# Reading a nanobody interface on a glycosyltransferase

## The chemical problem at this site

The target is a glycosyltransferase family 2 protein from Bacillota, possibly one domain of it; such enzymes transfer sugars from activated donors. The site mixes chemistries at close quarters. A strand offers greasy Ile56, Phe57 and Ile58, acidic Asp54 and Asp59 sit near its two ends, and a helix adds polar Asn75 beside greasy Val76. A binder has to fill the greasy parts without leaving charges poorly matched.

Target sequence: MITSIVVLTYNELDKTKQCIDSLYKHTKRDDYELIIVDNGSSDGTKAYIQSLSDVIFIDNEKNQGFAKGCNQGLNVATGADVLFLNNDTVLTPNWLEPLRKALHETDQVAW

The binder is a nanobody, numbered sequentially along its chain, as is the target.

Starting design: QVQLQQSGGGLVQAGGSLRLSCAASGRTRLILVTGWFRQAPGKEREFVGGILAGEGDTTYADSVRGRFTISRDDAKATVYLQMNSLKPEDTAVYYCATSNIIRSFDDIEAYAIWGQGTQVTVSS

Predicted complex (target, then binder):
């Protein structure tokens, strides 16, 4: 089961690096796809994202707003679940598995 | 890494139909967009159409809109190009390509992984 993790970016390169580093460190790579929607950054964020070897990159020329950016990520997500992650988040060990279990158990309880 | 294997193609009379296939293997989670391009003799490679991952939004070049349809079979990791109402000017080598990046569907330089090409010949 794959979780789609959608990160919106607009400048704030250092925060984004910290967020992505923590994601890579604390999340099993086979458990997720990483979708980064850049909303027209001008601070080197696009070059940083393009340097990442295992991500999906929606490269907007200009800021199209929060809602449209989220919808772009959702529209291309292929995971069983979708999580929106703020670029200023620093993740901790084992953050993902409890969330996936809670979502999965909720579906099974409905049946 | 992603690998692409094309199939289909061949010779068809004008007005006929063909379906091309583009089967992906490897790290297919990195496929954000699959694009179809074609190259006629003596011409530059041109965009035909593309399909996004997920909900499968599609875009087509004006010259093929309404005649060609792109679809996807997720279980087979395969993208198809259905070509209807074929014309002699559709004669070309057709390529599928994938990217993990999208700026626009027709940005040929964003497509890093290419299929081997399939000849389509439409006789008058």
């Amino acid at each position: 089961m794959i979780t789609s993790i959608v990160v919106l970016t607009y400048n704030e390169l250092d925060k984004t690096k910290q967020c992505i580093d923590s994601l890579y460190k604390h999340t099993k790579r086979d458990d997720y796809e990483l979708i980064i929607v850049d909303n027209g950054s001008s601070d080197g964020t696009k070059a940083y994202i393009q340097s990442l070897s295992d991500v999906i990159f929606i490269d907007n020329e200009k800021n199209q707003g929060f809602a449209k950016g989220c919808n772009q990520g959702l529209n291309v997500a292929t995971g069983a679940d979708v999580l929106f992650l703020n670029n200023d988040t620093v993740l901790t060990p084992n953050w993902l598995e409890p969330l996936r279990k809670a979502l999965h158990e909720t579906d099974q309880v409905a049946w | 890494q992603v690998q692409l294997q094309q199939s289909g193609g061949g010779l068809v009379q004008a007005g006929g139909s063909l379906r091309l296939s583009c089967a992906a293997s490897g790290r297919t989670r990195l496929i954000l967009v699959t694009g179809w391009f074609r190259q006629a003799p003596g011409k530059e490679r041109e965009f035909v159409g593309g399909i996004l991952a997920g909900e499968g939004d599609t875009t087509y070049a004006d010259s093929v809109r309404g005649r060609f349809t792109i679809s996807r079979d997720d279980a087979k990791a395969t993208v198809y190009l259905q070509m209807n109402s074929l014309k002699p000017e559709d004669t070309a080598v057709y390529y599928c390509a994938t990217s993990n990046i999208i700026r626009s569907f027709d940005d040929i330089e964003a497509y890093a992984i290419w299929g081997q090409g399939t000849q389509v010949t439409v006789s008058s």

At the start, the binder's Arg27 forms a salt bridge with the target's Asp54, and Leu30 packs against Asp54 and Val55. Leu32 and Leu52 cover Val76, with Leu32 also reaching Ile56. The third loop runs along the strand through backbone hydrogen bonds, and its Arg103 pairs with Asp59.

The structures are predicted, and every effect reported here rests on how a structure prediction model scores the interface; nothing is measured. Each mutant is compared with the best design so far.

## The greasy patch at Ile56 and Val76

What happens when the first loop takes the edits Ile31 to Val and Leu32 to Tyr? Ile31 makes only slight contact with the target's Ile56, while Leu32 packs on Ile56 and Val76.

Result: the mutant ranks far worse, and the best design so far stays as it is. The model finds no placement it trusts, so new contacts cannot be read. Tyrosine brings bulk and a polar group to a greasy patch, which may be part of the trouble, but the edits are not separated.

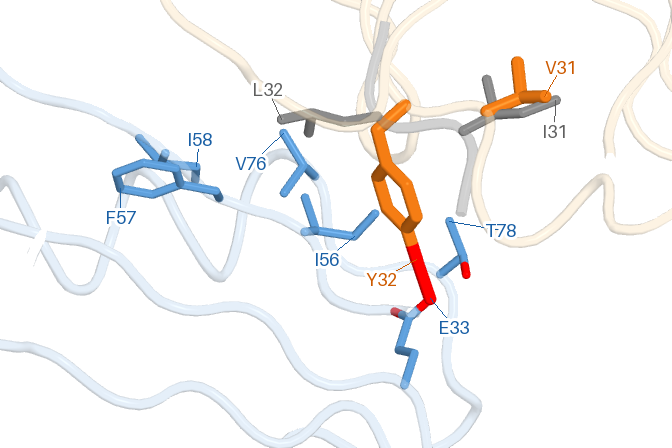
Close-up of Ile31 to Val and Leu32 to Tyr, with the old side chains gray, the new ones orange and target residues including Ile56 and Val76 blue. Only one of the repeated predictions is pictured each time, with dashes for its possible hydrogen bonds; the text goes by what most predictions agree on, which may be fewer bonds.

Can the same patch take a ring without the polar group? This mutant combines Leu32 to Phe with Arg27 to Glu, replacing the partner of the target's Asp54.

Result: predicted affinity falls sharply, and neither edit is kept. Again the binding pose is too uncertain to interpret. Glutamate would put a negative charge near negative Asp54, a likely penalty, though the share due to phenylalanine is unknown.

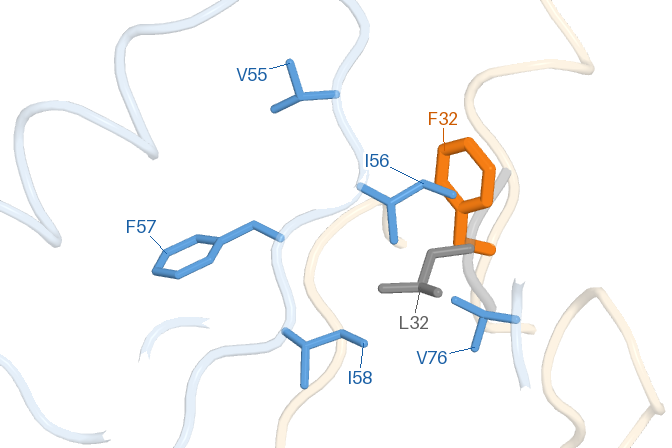
Close-up of Leu32 to Phe, with the target's Val55, Ile56, Phe57, Ile58 and Val76.

How much does the length of residue 52 matter? The edit is Leu52 to Val, in the second loop, where leucine packs on the target's Val76.

Result: this single edit ranks far worse, so leucine stays. No reliable pose emerges. Valine is greasy but shorter, and probably fills less of the space against Val76.

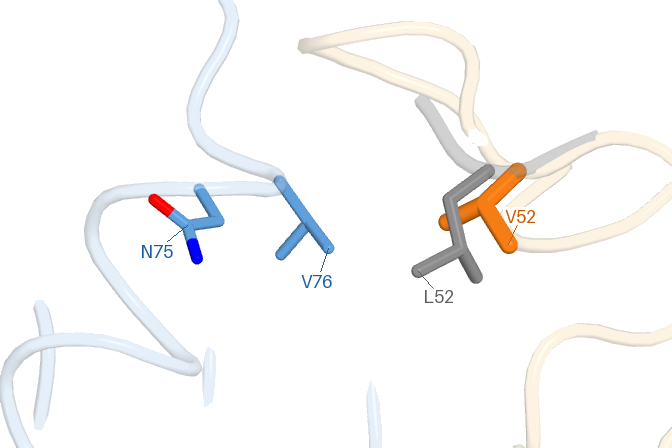
Close-up of Leu52 to Val, with the target's Asn75 and Val76.

## The acidic corner at Asp54 and its surroundings

Is a salt bridge the best answer to Asp54? The edits are Arg27 to Tyr and Glu55 to Ala. Arg27 holds that salt bridge; Glu55 packs on the target's Asn75 and shares a backbone-to-backbone hydrogen bond with it.

Result: the mutant ranks far better, and both edits carry forward. Tyr27 now hydrogen-bonds to Asp54 and packs against it, while Ala55 keeps the backbone bond to Asn75 without the side-chain packing. Tyrosine's mix of aromatic surface and polarity plausibly suits this corner, but the gain belongs to the pair.

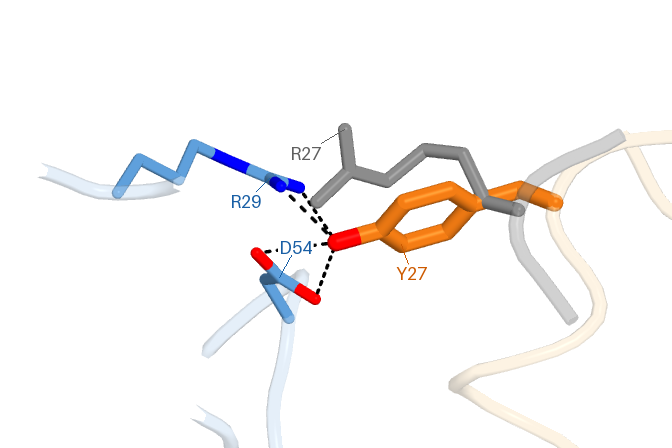
Close-up of Arg27 to Tyr, with the target's Arg29 and Asp54.

With Tyr27 and Ala55 in place, does Leu32 to Phe fare differently on its own? Leu32 still packs on the target's Ile56 and Val76.

Result: it ranks far worse, and leucine is retained. Phe32 touches the same two residues, so the contacts do not explain the drop. The larger, flat ring may simply fit the patch less well.

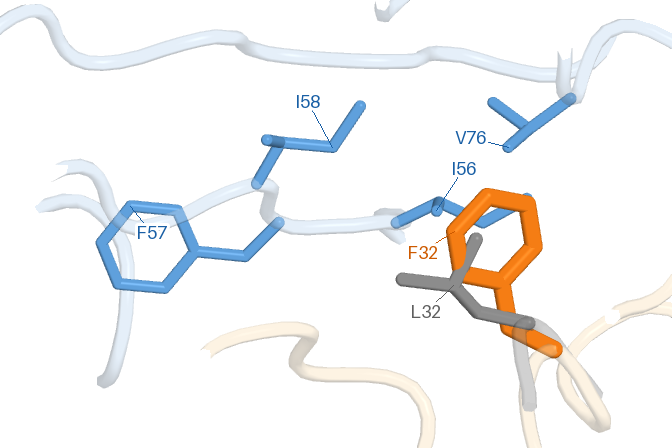
Close-up of Leu32 to Phe, with the target's Ile56, Phe57, Ile58 and Val76.

Does the first loop need its charge at position 29? The edits are Arg29 to Ile and Ile31 to Ser. The binder's Arg29 hydrogen-bonds to the backbone of the target's Tyr32, although it also sits near the target's own Arg29, a like charge. Ile31 has no steady contact.

Result: predicted affinity drops by a large margin, and both edits are dropped. The new pose is not dependable. Isoleucine's side chain cannot replace arginine's hydrogen bond, a plausible cost, but the serine edit is tested at the same time.

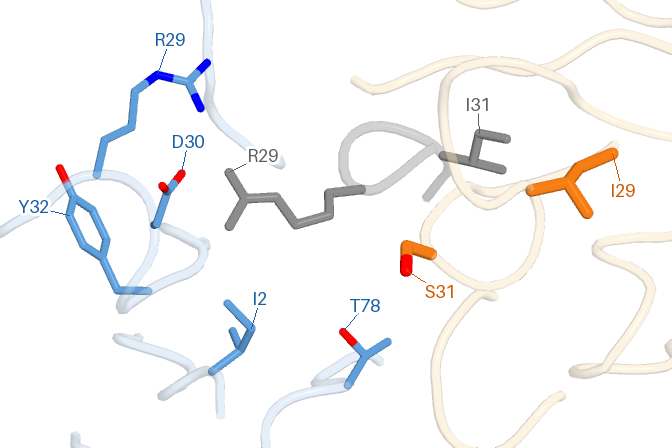
Close-up of Arg29 to Ile and Ile31 to Ser, laid onto the earlier design's pose, with target residues including Arg29 and Tyr32.

If valine is one alternative at position 52, what about something larger? The edit is Leu52 to Phe, facing the target's Val76.

Result: the mutant ranks far worse, leaving Leu52 in place. The model commits to no clear pose. Phenylalanine is bulkier than leucine, so crowding near Val76 is a reasonable suspicion.

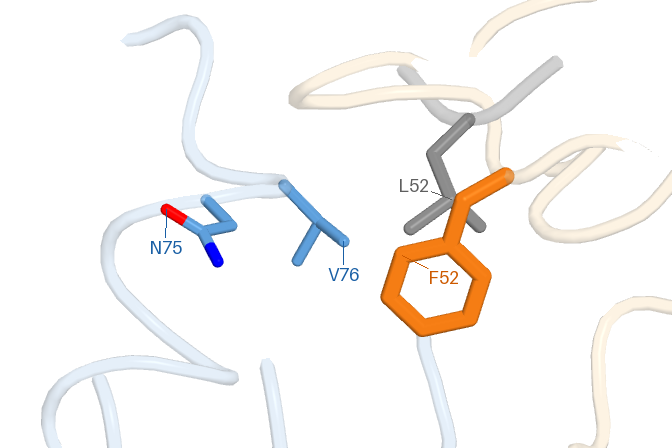
Close-up of Leu52 to Phe, with the target's Asn75 and Val76.

Can greasy side chains serve at both Asp54 and the helix end? The edits are Tyr27 to Ile and Gly54 to Met. Tyr27 hydrogen-bonds to and packs on the target's Asp54; the binder's Gly54 only grazes Asn75, Val76, Ala77 and Thr78.

Result: far worse in rank, so Tyr27 and Gly54 remain. There is no pose firm enough to show new contacts. Isoleucine lacks a polar group for Asp54, and methionine adds bulk where glycine has none; either could contribute.

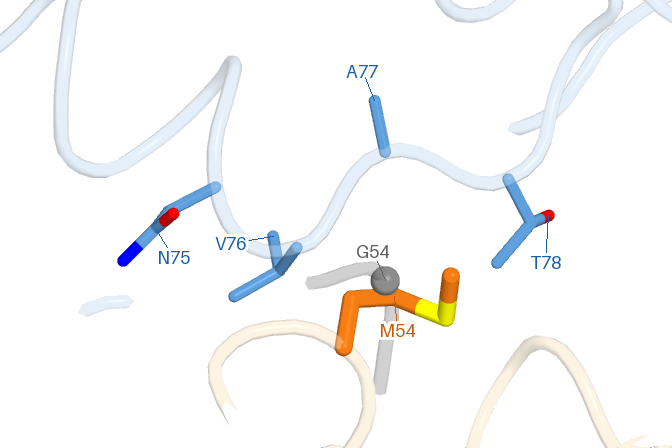
Close-up of Gly54 to Met, with the target's Asn75, Val76, Ala77 and Thr78.

## The helix edge from Asn75 to Thr78

Does more contact along this edge help? The edits are Ala53 to Pro and Ala55 to Arg. Ala53 lies lightly against the target's Asn75, Val76 and Thr78, while Ala55 holds its backbone bond to Asn75.

Result: the mutant ranks worse, and the alanines stay. Pro53 does pack on Val76, and Arg55 keeps the backbone bond while adding packing and another hydrogen bond to Asn75. The binder's Arg29 also gains a salt bridge with Asp54 and packing on the target's Arg29, and Ile102 reaches Val76. However, Tyr27 loses its hydrogen bond to Asp54, and Leu32 loses its packing on Ile56 and Val76. That lost greasy contact may outweigh the additions.

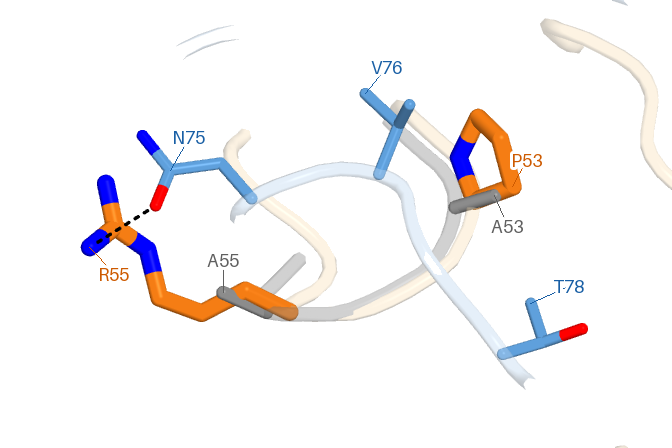
Close-up of Ala53 to Pro and Ala55 to Arg, with the target's Asn75, Val76 and Thr78.

Can methionine stand in for both leucines? The edits are Leu32 to Met and Leu52 to Met, at the two residues that cover the target's Val76.

Result: predicted affinity falls, and the leucines are kept. Met32 still packs on Ile56 and Val76, but Met52 has no lasting contact. The pose shifts, costing Tyr27 both its contacts with Asp54 and Ala55 its backbone bond to Asn75. Methionine is longer and unbranched, so it may fill the space differently.

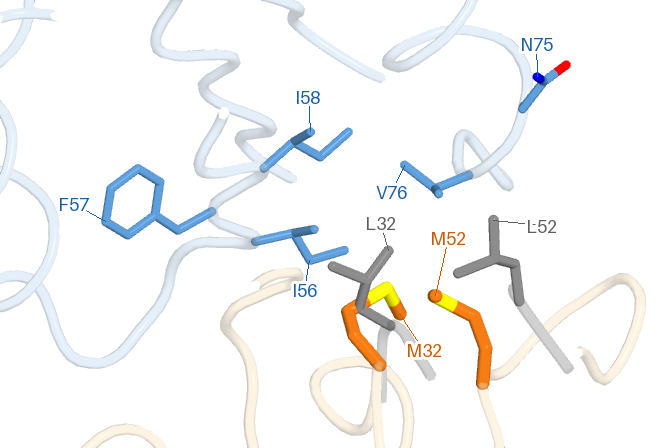
Close-up of Leu32 to Met and Leu52 to Met, with target residues including Ile56, Asn75 and Val76.

What does a long, charged side chain do at position 54? The edit is Gly54 to Arg, where glycine lies close to the target's Asn75 through Thr78 without firm contact.

Result: this edit alone ranks far worse, and glycine stays. The placement is too doubtful to read. Arginine's size is the likeliest problem at a spot occupied by the smallest residue.

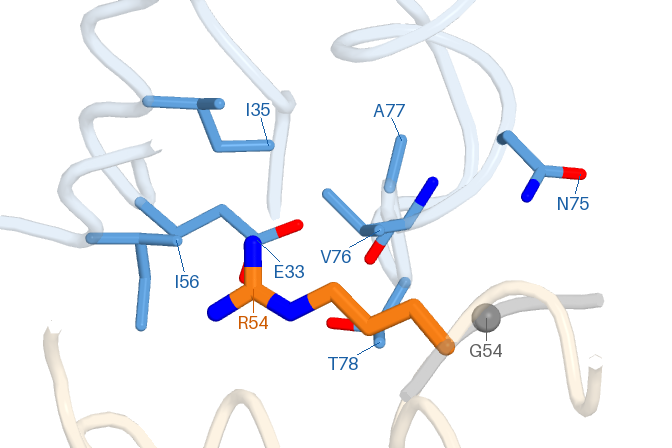
Close-up of Gly54 to Arg, laid onto the earlier design's pose, with target residues including Asn75, Val76, Ala77 and Thr78.

How does Leu32 to Met behave when Leu52 is left alone? Leu32 packs on the target's Ile56 and Val76.

Result: it ranks far worse, so leucine is retained once more. Met32 keeps both contacts, yet Leu52 loses Val76, and both Ala55 and Asp57 lose their hydrogen bonds to Asn75. The change in side-chain shape may disturb the neighbouring loop, though why the double mutant drops less is not clear.

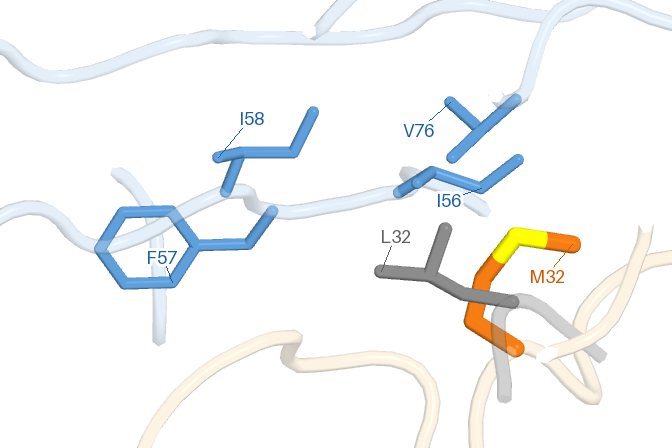
Close-up of Leu32 to Met, with the target's Ile56, Phe57, Ile58 and Val76.

## The central strand and its flanks

Is there room for an aromatic ring beside the strand? The edit is Ile102 to Phe, in the third loop. Ile102 packs on the target's Ile58 and makes backbone-to-backbone hydrogen bonds with Phe57 and Asp59.

Result: the mutant ranks better, and Phe102 joins Tyr27 and Ala55 in the best design so far. Its backbone bonds persist, but the packing on Ile58 is no longer seen. The listed contacts therefore do not account for the gain.

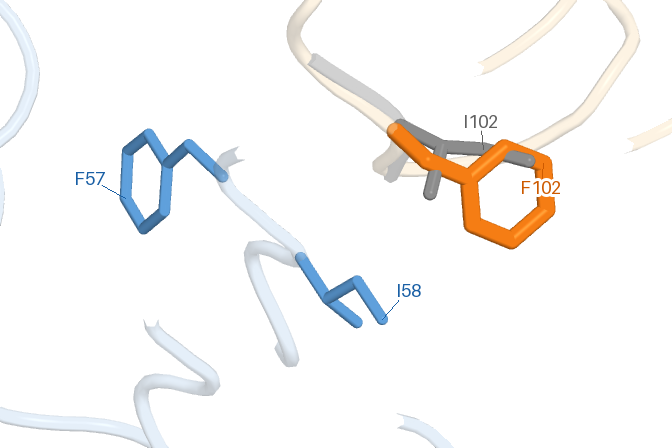
Close-up of Ile102 to Phe, with the target's Phe57 and Ile58.

Do rings also suit the first two loops in this new setting? The edits are Leu30 to Phe and Leu52 to Phe. Leu30 packs on the target's Asp54 and Val55, and Leu52 on Val76.

Result: predicted affinity falls by a large margin, and both leucines stay. Phe30 keeps Asp54 but loses Val55; Phe52 still packs on Val76. Arg103 gains a hydrogen bond to Gln50, while Tyr27 loses both contacts with Asp54. The added bulk may push the loops out of register.

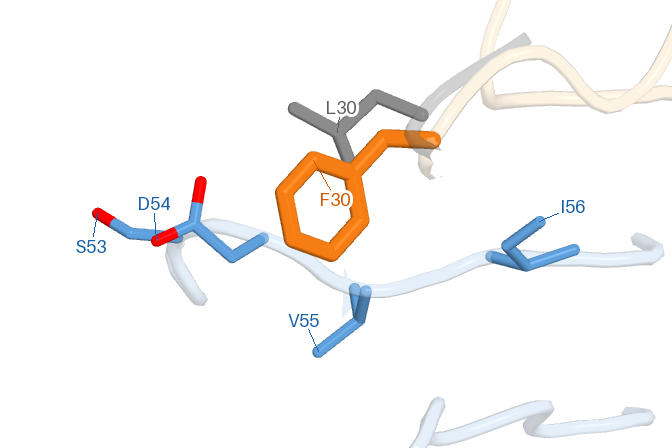
Close-up of Leu30 to Phe, with the target's Ser53, Asp54, Val55 and Ile56.

Could position 53 fill more of the helix edge? The edit is Ala53 to Tyr, replacing a small residue that lightly meets the target's Asn75, Val76 and Thr78.

Result: far worse in rank, and alanine remains. Tyr53 does pack on Thr78, so a new contact is no guarantee of a better interface. Its much greater size is a probable drawback.

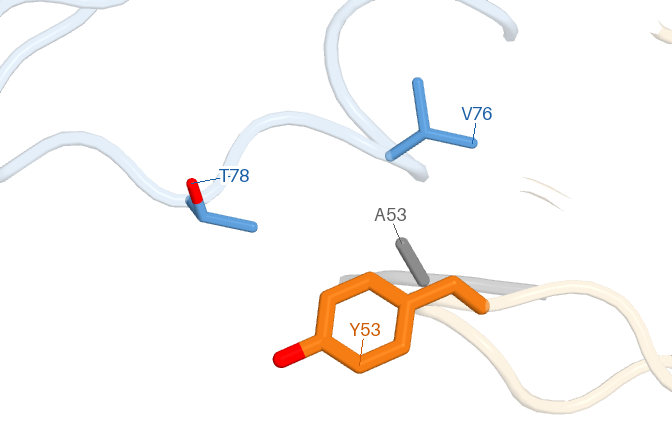
Close-up of Ala53 to Tyr, with the target's Val76 and Thr78.

Does Asp59 need a charged partner? The edit is Arg103 to Tyr, removing the arginine that forms a salt bridge with it.

Result: the mutant ranks worse, and Arg103 is kept. Tyr103 packs on Asp59 but carries no positive charge to balance the acid, which probably explains the loss.

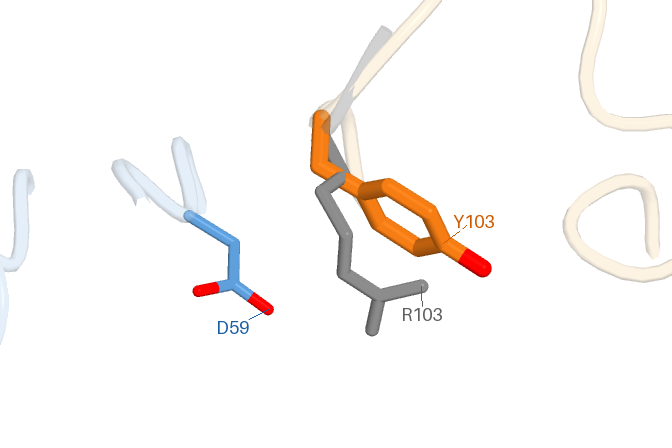
Close-up of Arg103 to Tyr, with the target's Asp59.

## The first two loops together

What if arginine returns to the Asp54 corner? The edits are Tyr27 to Arg and Ala55 to Pro. Tyr27 hydrogen-bonds to and packs on Asp54, and Ala55 has its backbone bond to the target's Asn75.

Result: predicted affinity falls, so Tyr27 and Ala55 stay. Arg27 forms a salt bridge with Asp54, and Pro55 packs on Asn75 but loses the backbone bond. That loss may matter, though the two edits cannot be judged separately.

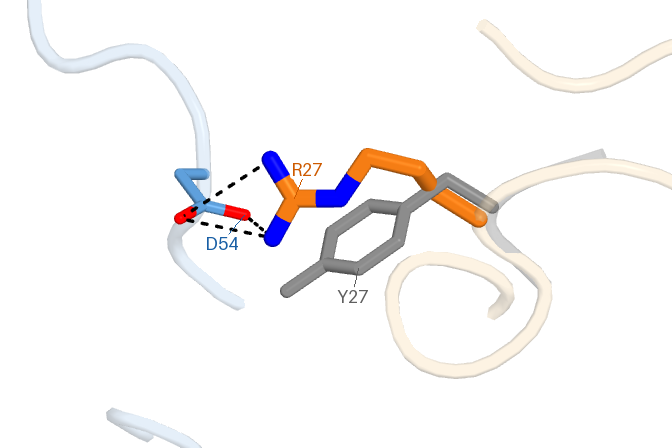
Close-up of Tyr27 to Arg, with the target's Asp54.

Is positive charge enough at position 29? The edits are Arg29 to Lys and Leu52 to Pro. Arg29 now makes only loose contact with several target residues, among them Ile2, Arg29 and Glu33; Leu52 packs on Val76.

Result: the mutant ranks far worse, and neither edit is kept. No pose is clear enough to interpret. Proline is smaller than leucine and may leave Val76 poorly covered, but the lysine's effect is not isolated.

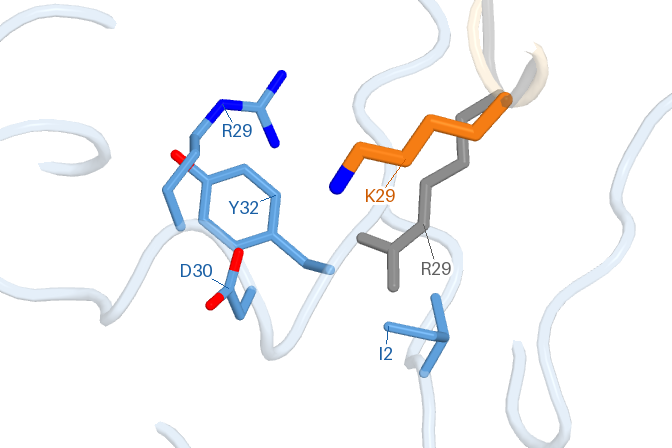
Close-up of Arg29 to Lys, with the target's Ile2, Arg29, Asp30 and Tyr32.

Can the first loop work with smaller side chains? The edits are Leu30 to Ser and Leu32 to Val. Leu30 packs on the target's Asp54 and Val55, and Leu32 on Ile56 and Val76.

Result: the rank is essentially unchanged, and the best design so far stands. Ser30 keeps Asp54 but not Val55, while Val32 keeps both its partners. The binder's Arg29 gains packing on Glu33 and a hydrogen bond to the backbone of the target's Arg29; Tyr27 loses its hydrogen bond to Asp54. These gains and losses may roughly cancel.

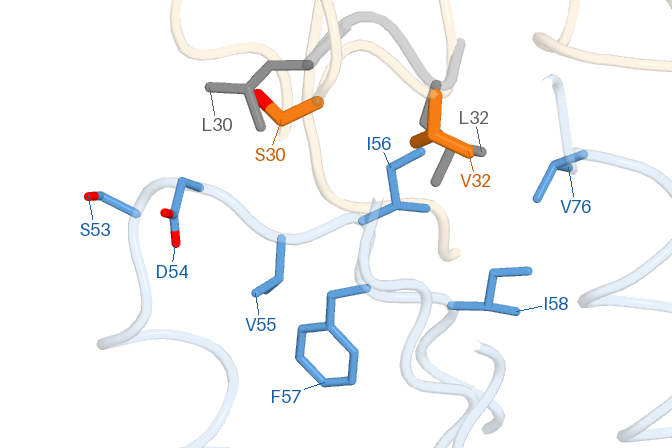
Close-up of Leu30 to Ser and Leu32 to Val, with target residues including Asp54, Val55, Ile56 and Val76.

## The assembled interface

The overall best design carries Arg27 to Tyr, Glu55 to Ala and Ile102 to Phe. It ranks far better than the start, with a confidently predicted interface.

Final design: QVQLQQSGGGLVQAGGSLRLSCAASGYTRLILVTGWFRQAPGKEREFVGGILAGAGDTTYADSVRGRFTISRDDAKATVYLQMNSLKPEDTAVYYCATSNIFRSFDDIEAYAIWGQGTQVTVSS

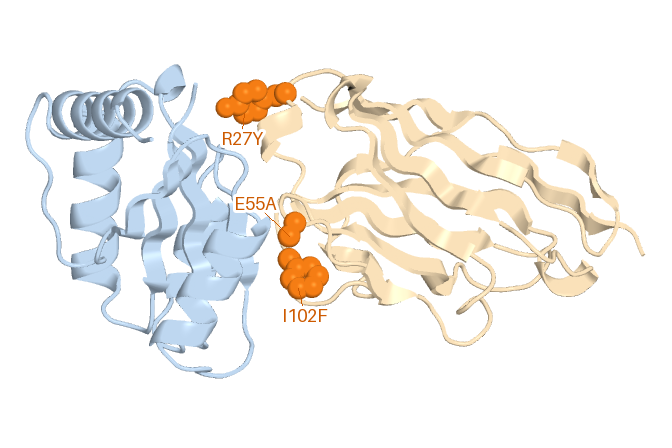
The whole final complex, with the target pale blue, the binder pale orange and the side chains that differ from the start shown as orange spheres.

## What this target wants from a binder

The predictions favor a compact, greasy side chain at position 32, against Ile56 and Val76. Leucine serves well, and valine is tolerated alongside Ser30; phenylalanine and methionine each rank far worse alone, even with the contacts kept. Position 52 favors leucine over Val76: valine and phenylalanine fail as single edits, while methionine and proline do poorly in pairs.

Near Asp54, tyrosine at position 27 is the favored choice, but always with its partner edits in view, since no mutant tests it alone. Near Asp59, an arginine at position 103 looks worth keeping for its charge. Phenylalanine at position 102 is favored by a clean single edit, though the reason remains open.

Along the helix edge, small is safer. Glycine at 54 and alanine at 53 outrank the bulkier options tried, and alanine at 55 keeps a backbone bond to Asn75. The main thing to avoid is adding bulk there simply to gain contacts, because extra contacts can accompany a worse predicted interface. Arginine at 29 is best left alone for now, as its replacements appear only in pairs. Asn100, Ile101 and Asp57 also contribute contacts, but no edit tests them.